# Side-chain changes in a minibinder against a Sel1 repeat protein

The starting design was a 92-residue helical minibinder placed against a Sel1 repeat family protein from Nitrospinaceae. All structures and binding outcomes here were computed, not measured.

Target sequence: MTEDSNGLEEEILELYREPVIGSGYGNTYGEQNLVALVEKYRSLSDEGMHFMSDLVTAYSTSTDLATSYISVGVLHAIGLNDQVEKAYDWAKTQDEAASITSHFDIGKSLSDHFIKNF

Starting binder: SPDAAEARRLFRETVERMRPHFPDEHDFKEFAFSLGVLQTAGRLIKAGAPEVERVKRAFERLARDLRAIMEAVGATPEDLRVFEEFVEVLRR

Predicted structure:
Amino acid sequence: MTEDSNGLEEEILELYREPVIGSGYGNTYGEQNLVALVEKYRSLSDEGMHFMSDLVTAYSTSTDLATSYISVGVLHAIGLNDQVEKAYDWAKTQDEAASITSHFDIGKSLSDHFIKNF
Amino acid sequence: SPDAAEARRLFRETVERMRPHFPDEHDFKEFAFSLGVLQTAGRLIKAGAPEVERVKRAFERLARDLRAIMEAVGATPEDLRVFEEFVEVLRR
Repeated sequence: MTEDSNGLEEEILELYREPVIGSGYGNTYGEQNLVALVEKYRSLSDEGMHFMSDLVTAYSTSTDLATSYISVGVLHAIGLNDQVEKAYDWAKTQDEAASITSHFDIGKSLSDHFIKNF
Repeated sequence: SPDAAEARRLFRETVERMRPHFPDEHDFKEFAFSLGVLQTAGRLIKAGAPEVERVKRAFERLARDLRAIMEAVGATPEDLRVFEEFVEVLRR
């Protein structure tokens, strides 16, 4: 692990940690996190993109739904369809499969709506 | 729109009413997060997002799950009425 990778990981994790909840944030939850993560990804070198895609992929199979919901949205936005399908396959093995896949469906739709319009 | 403003008011009221039912702060935050995802789904359906029928099914599933959580933690009839009004505003 290089020093750049350690610093990059910390930057990426910070973009996950600041979800806006409550009256000050329109009708959309996770939108700012999704945008910031996709913009970060697209600013990176090829090596940084590879590192980030691996990290987001790892987070897409978490029962922490704030984390996995955003991660599936990011994977979809950056075109990693195989990894999105792997996240759904994982979700289908969980006791709460229907709940998890419902969140993923909404996250993908948020990504399609927001990214497609740019 | 008038429905968007009403949805924001009902979101806040549902959150405020349900806060005392969750002694664990983590559980409350997860409830509030999922309530926000429900609101997001409603907005996406009205915007005509691609694959809207899948989003509608996810919306209805999430609404059922949230209702069950509210009942399990002791939501009052008035708490549930506020939540159901929220769901209806998001749906219509």

The binder's second helix lay along the target. Its F33 sat among target Y29, L65, A66 and Y69, while V37, A41 and L44 followed the target helix running through H103, I106, S109, L110 and H113. Binder S34 hydrogen-bonded to target H103, and T40 to the backbone of target Y29. From the third helix, R54 and A58 met target S102, D105 and I106. From the first, F11 and R12 touched target G22 and S23.

Each mutant was made from the current lead, meaning the best design up to that point, and compared with it.

## 1. L62→R

With L62→R, binding was expected to fall far below that of the current lead. The leucine, in helix 3, had only grazed target H103 and I106. The mutant gave no reliable bound structure, but a long, charged side chain probably fitted badly beside this partly nonpolar surface.

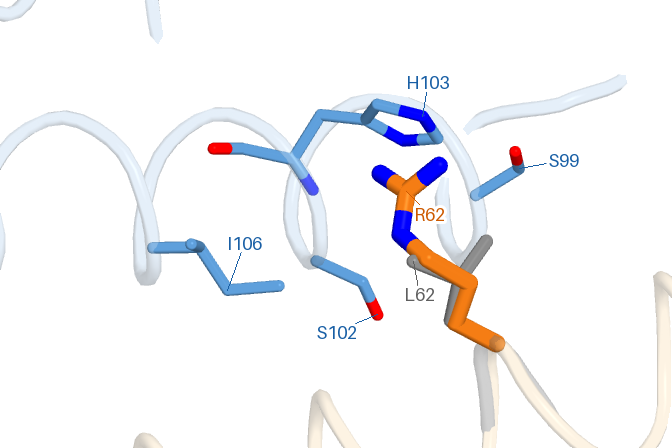
L62→R overlaid on the earlier pose near target S102, H103 and I106, with the old side chain gray, the new one orange and target residues blue. Each close-up shows one of several predicted models, with close polar atoms joined by dashes; some don't hold up in repeat predictions, and the text doesn't count them.

## 2. F33→R + V55→F

F33→R + V55→F was predicted to bind much more loosely, and could not be placed with confidence. Arginine replaced the ring nestled among target Y29, L65, A66 and Y69, while phenylalanine added bulk where V55 had brushed target S109. Burying a charge seemed the likelier problem, though the two mutations were not separated.

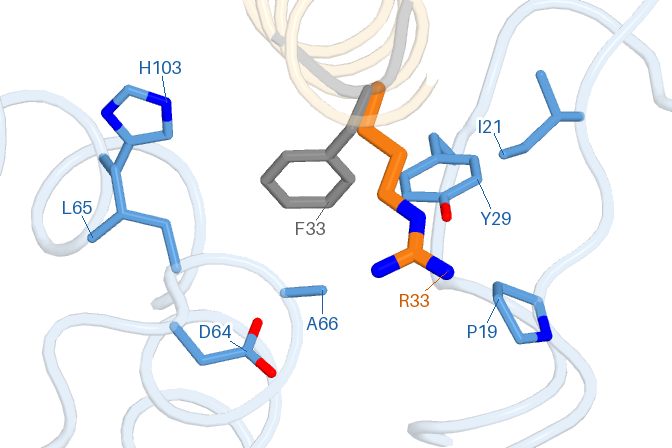
F33→R overlaid on the earlier pose near target Y29, L65, A66 and H103.

## 3. F33→Q

The predicted affinity of F33→Q decreased. Of the ring's partners, glutamine kept only target A66, and the binder shifted. Binder T40 gained target L110 but left T28, F11 left target G22, and S34 lost its hydrogen bond. A flexible amide was apparently a poor filler for this hydrophobic pocket.

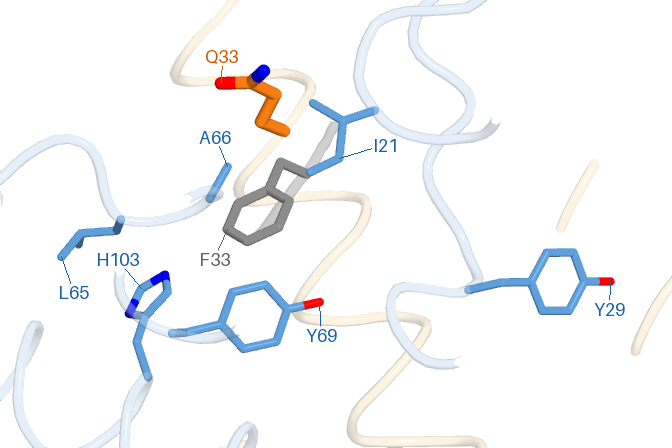
F33→Q beside target Y29, L65, A66 and Y69.

## 4. F33→Y

The modelled effect of F33→Y was weaker binding. Tyrosine adds just a hydroxyl, yet it too held only target A66, with the same gains and losses elsewhere as glutamine. An aromatic ring alone was not enough, suggesting that the pocket was particular about both shape and polarity.

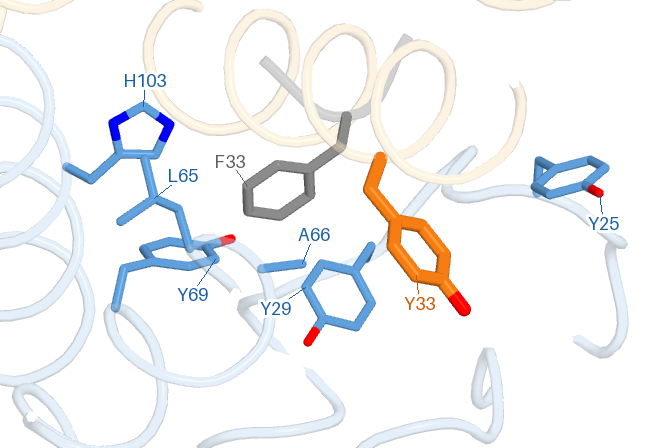
F33→Y beside target Y29, L65, A66 and Y69.

## 5. R43→M

Predicted binding after R43→M was better than that of the current lead. The arginine, in helix 2, had hardly reached target N27 and T28, whereas methionine rested against target Y25, T28 and F114. An uncharged, flexible chain plausibly suited those aromatic rings better. This mutant became the current lead.

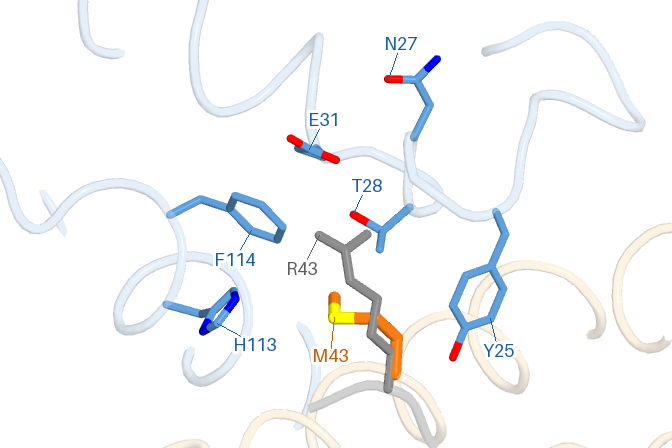
R43→M near target Y25, T28 and F114.

## 6. A58→G

Once A58→G was introduced, binding was expected to drop sharply, and no dependable pose emerged. The alanine's methyl group had sat against target S102 and I106. Glycine removes that group and also makes a helix floppier, so both packing and the stability of helix 3 may have suffered.

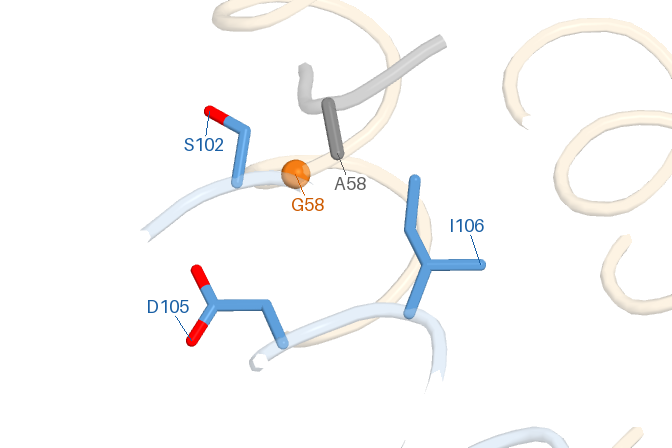
A58→G near target S102, D105 and I106.

## 7. R8→Q + R54→K

R8→Q + R54→K came out as a likely looser binder. Position 8, previously without a steady partner, gained packing and a hydrogen bond with target N27. In the current lead, R54 formed a salt bridge with target D105; lysine still touched D105 but lost the bridge. That loss may have outweighed the gain, although neither mutation was tested alone.

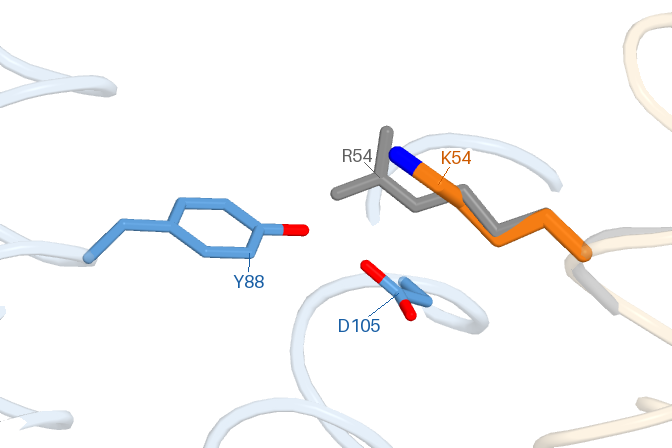
R54→K near target Y88 and D105.

## 8. F33→L + V55→L

Computed affinity fell steeply for F33→L + V55→L. L55 made fuller contact than valine had, reaching target I106 and S109. L33, however, kept only target A66 and gave up Y29, L65, Y69 and H103. Leucine probably could not replace the broad, flat ring, but the change at 55 might also have contributed.

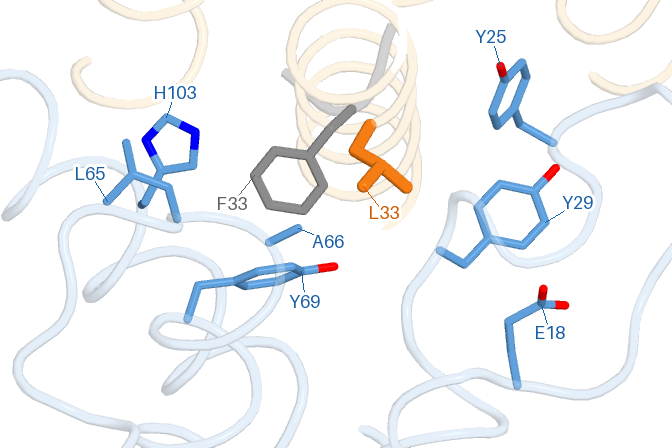
F33→L beside target Y29, L65, A66, Y69 and H103.

## 9. A41→T + L44→H

A41→T + L44→H was modelled to weaken binding greatly, leaving no trustworthy pose. A41 had lain against target I106, and L44 against target S109, L110 and H113. Both replacements brought polar atoms to a largely greasy stretch, and threonine added a branch as well. Either could have been responsible.

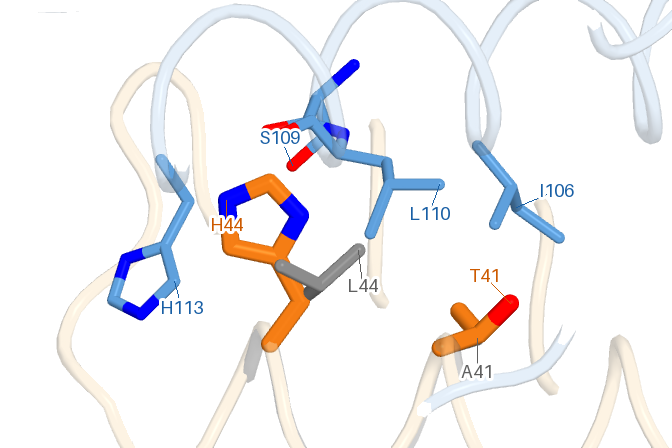
A41→T + L44→H overlaid on the earlier pose near target I106, S109, L110 and H113.

## 10. E30→F

Binding after E30→F was predicted to be worse. The mutation removed a negative charge from beside target D64 and laid a ring against target L65. Both changes looked favorable on paper, so the contacts did not explain the result.

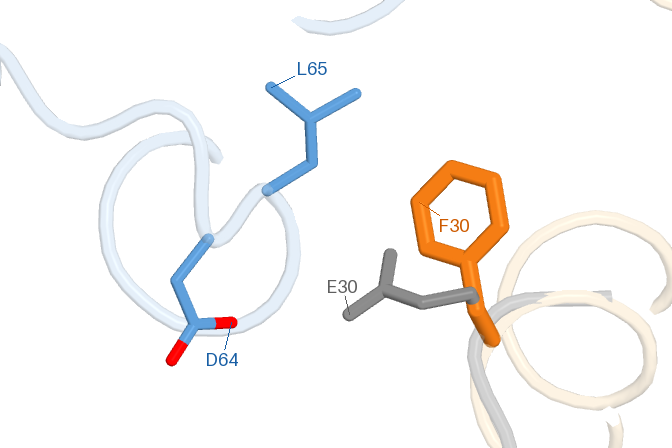
E30→F near target D64 and L65.

## 11. A32→G

With A32→G, binding was expected to decrease. Neither residue had a steady target contact, though binder S34 lost its hydrogen bond to target H103. The cost was probably indirect, with glycine loosening helix 2 right next to F33.

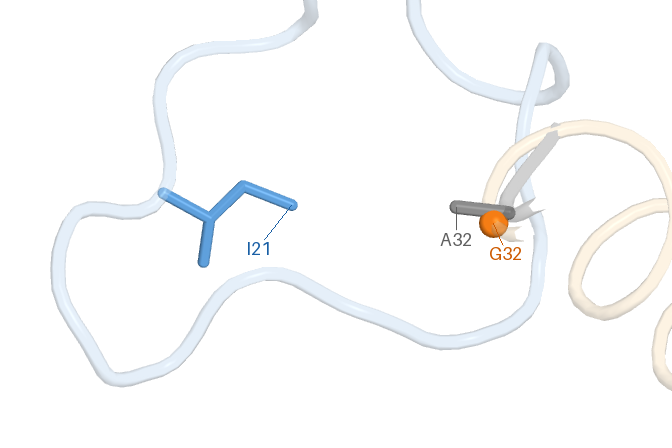
A32→G near target I21.

## 12. K46→F

K46→F was likewise predicted to bind more loosely. The lysine had no lasting partner on the target, and phenylalanine only skimmed target Y25. Trading a soluble residue for a ring with so little to cover may have been unfavorable, but the contacts gave no firm explanation.

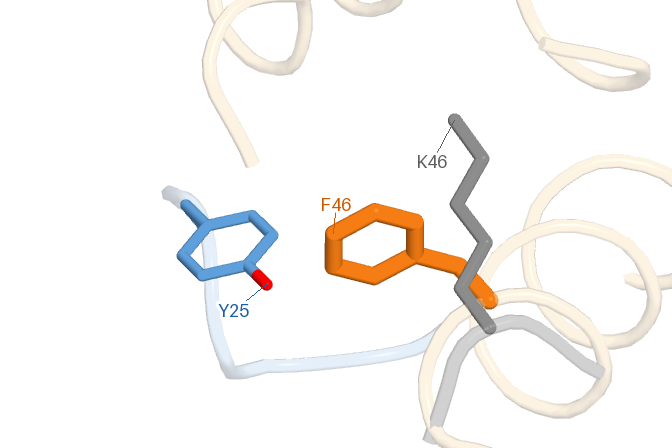
K46→F near target Y25.

## 13. A4→P

The modelled affinity of A4→P went down. In the current lead, this helix 1 alanine leaned on target Y25, and proline lost that contact. Its rigid backbone may have reshaped the start of the helix.

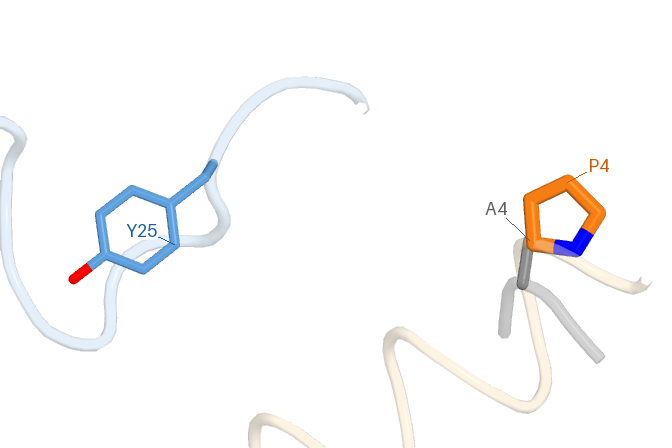
A4→P near target Y25.

## 14. F28→Y

F28→Y had little predicted effect on binding, and the current lead was kept. Neither ring at this helix 2 position engaged the target steadily. The same added hydroxyl that hurt at position 33 was tolerated here, presumably because it lay outside the interface.

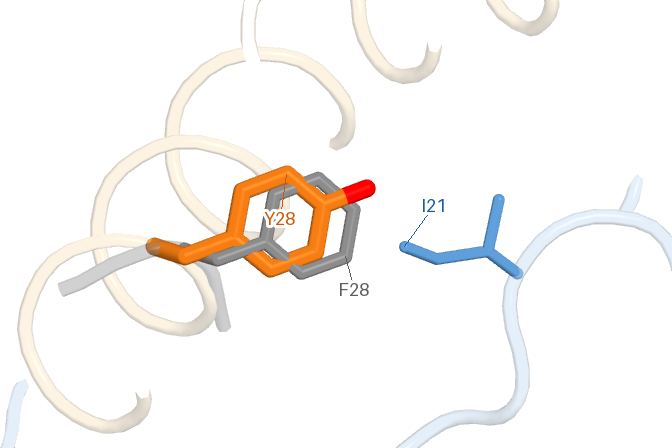
F28→Y near target I21.

## 15. F33→M + P50→I

Binding after F33→M + P50→I was computed to be far worse. Methionine retained target Y29 and A66 but lost L65, Y69 and H103. In a binder loop, proline had rested on target D112, while isoleucine only brushed D112 and S109. Binder S34 lost its hydrogen bond, and T40 gained target L110. Poorer pocket filling fitted the earlier results at 33, though a slacker loop could have shared the blame.

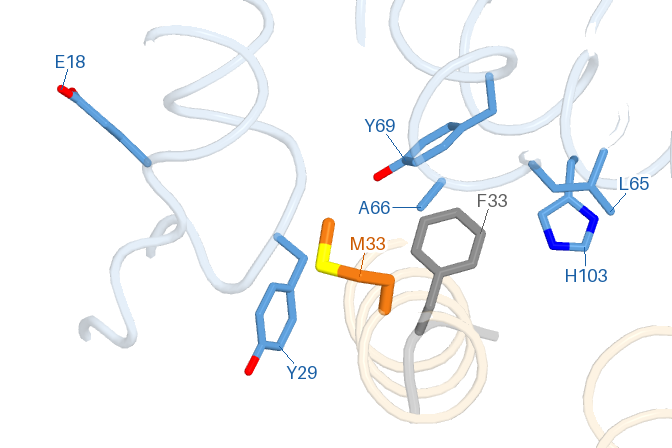
F33→M beside target Y29, L65, A66, Y69 and H103.

## 16. A32→L

With A32→L, binding was expected to stay about level, so the mutation was not carried forward. Leucine gained contact with target I21, while binder S34 again lost its bond to target H103. Since A32→G had lost that bond too, their different outcomes might reflect leucine's new contact or its better helix-forming tendency.

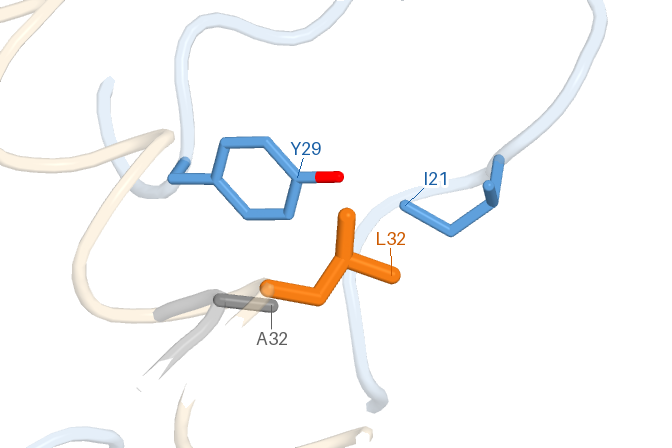
A32→L near target I21 and Y29.

## 17. A41→M + P50→F

A41→M + P50→F was predicted to be a much looser binder, with no convincing placement. Large side chains replaced the alanine against target I106 and the loop proline against target D112. Crowding at 41 would fit the A41→T mutant too, but positions 41 and 50 were only ever changed in pairs with other mutations.

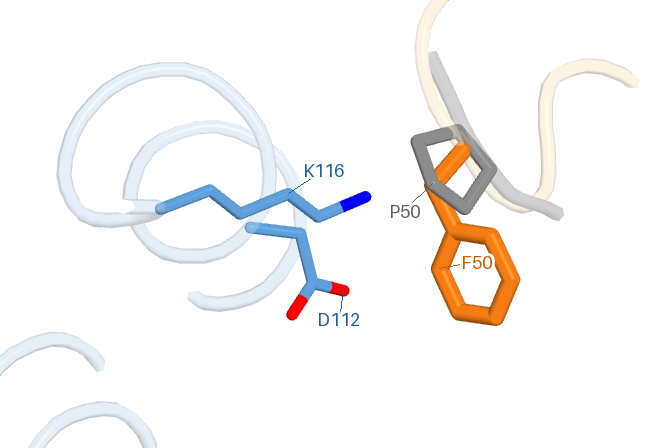
P50→F overlaid on the earlier pose near target D112 and K116.

## 18. G42→A + L62→I

Predicted affinity increased for G42→A + L62→I. Isoleucine settled against target S102 and H103, where leucine had only grazed H103 and I106, and binder T40 picked up target L110. Position 42 made no steady target contact either way, but alanine may have firmed up helix 2. The credit could not be divided, and both mutations entered the current lead.

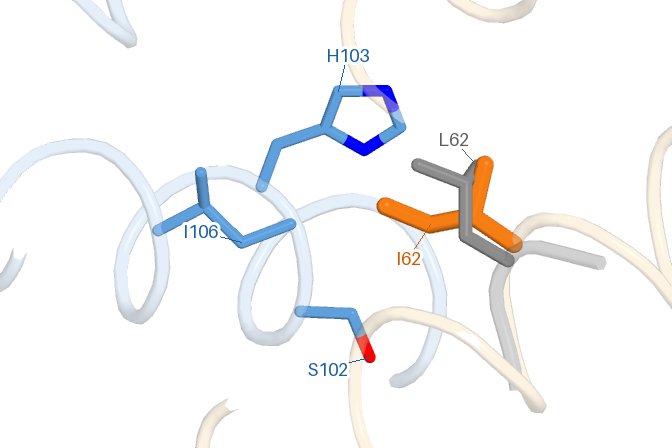
L62→I near target S102, H103 and I106.

## 19. T40→R

The modelled effect of T40→R was stronger binding. Threonine had touched target T28, I106 and L110 and hydrogen-bonded to the Y29 backbone. Arginine instead lay along target Y29, G30 and L110, bonded to the G26 backbone and formed a salt bridge with E31. Its reach apparently let it pack with its stem and satisfy its charged tip. Binder M43 lost a contact with target H113, but the mutation was kept.

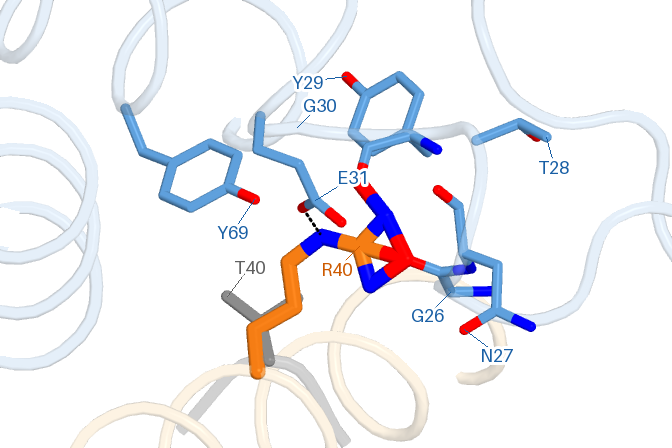
T40→R near target G26, Y29, G30 and E31.

## What this target wants from a binder

The best design carried T40→R + G42→A + R43→M + L62→I. It had a confidently modelled interface and was predicted to bind far better than the starting design.

Final binder: SPDAAEARRLFRETVERMRPHFPDEHDFKEFAFSLGVLQRAAMLIKAGAPEVERVKRAFERIARDLRAIMEAVGATPEDLRVFEEFVEVLRR

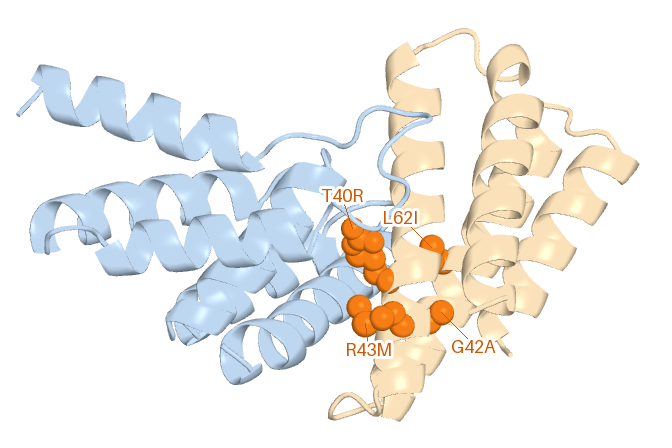
The final complex, with the target pale blue, the binder pale orange and side chains that differ from the start shown as orange spheres.

The predictions favored a mostly nonpolar face on helix 2, anchored by phenylalanine at 33 among target Y29, L65, A66, Y69 and H103. Every mutant that replaced it fared worse, even with tyrosine. Binder V37, A41 and L44 continued that face along target I106 and L110, although V37 was never varied and the other two changed only in double mutants. Methionine was preferred over arginine at 43, where it ended up against target F114.

On helix 3, the models favored alanine over glycine at 58 and a nonpolar residue at 62, both facing the target around S102. Positive charge looked useful where an acid could answer it: binder R40 with target E31 and, less certainly, R54 with target D105.

The predictions argued against arginine at 62, glycine at 32 or 58, proline at 4, and added rings at 30 or 46. More tentatively, they discouraged enlarging A41, making L44 polar or replacing the loop proline at 50.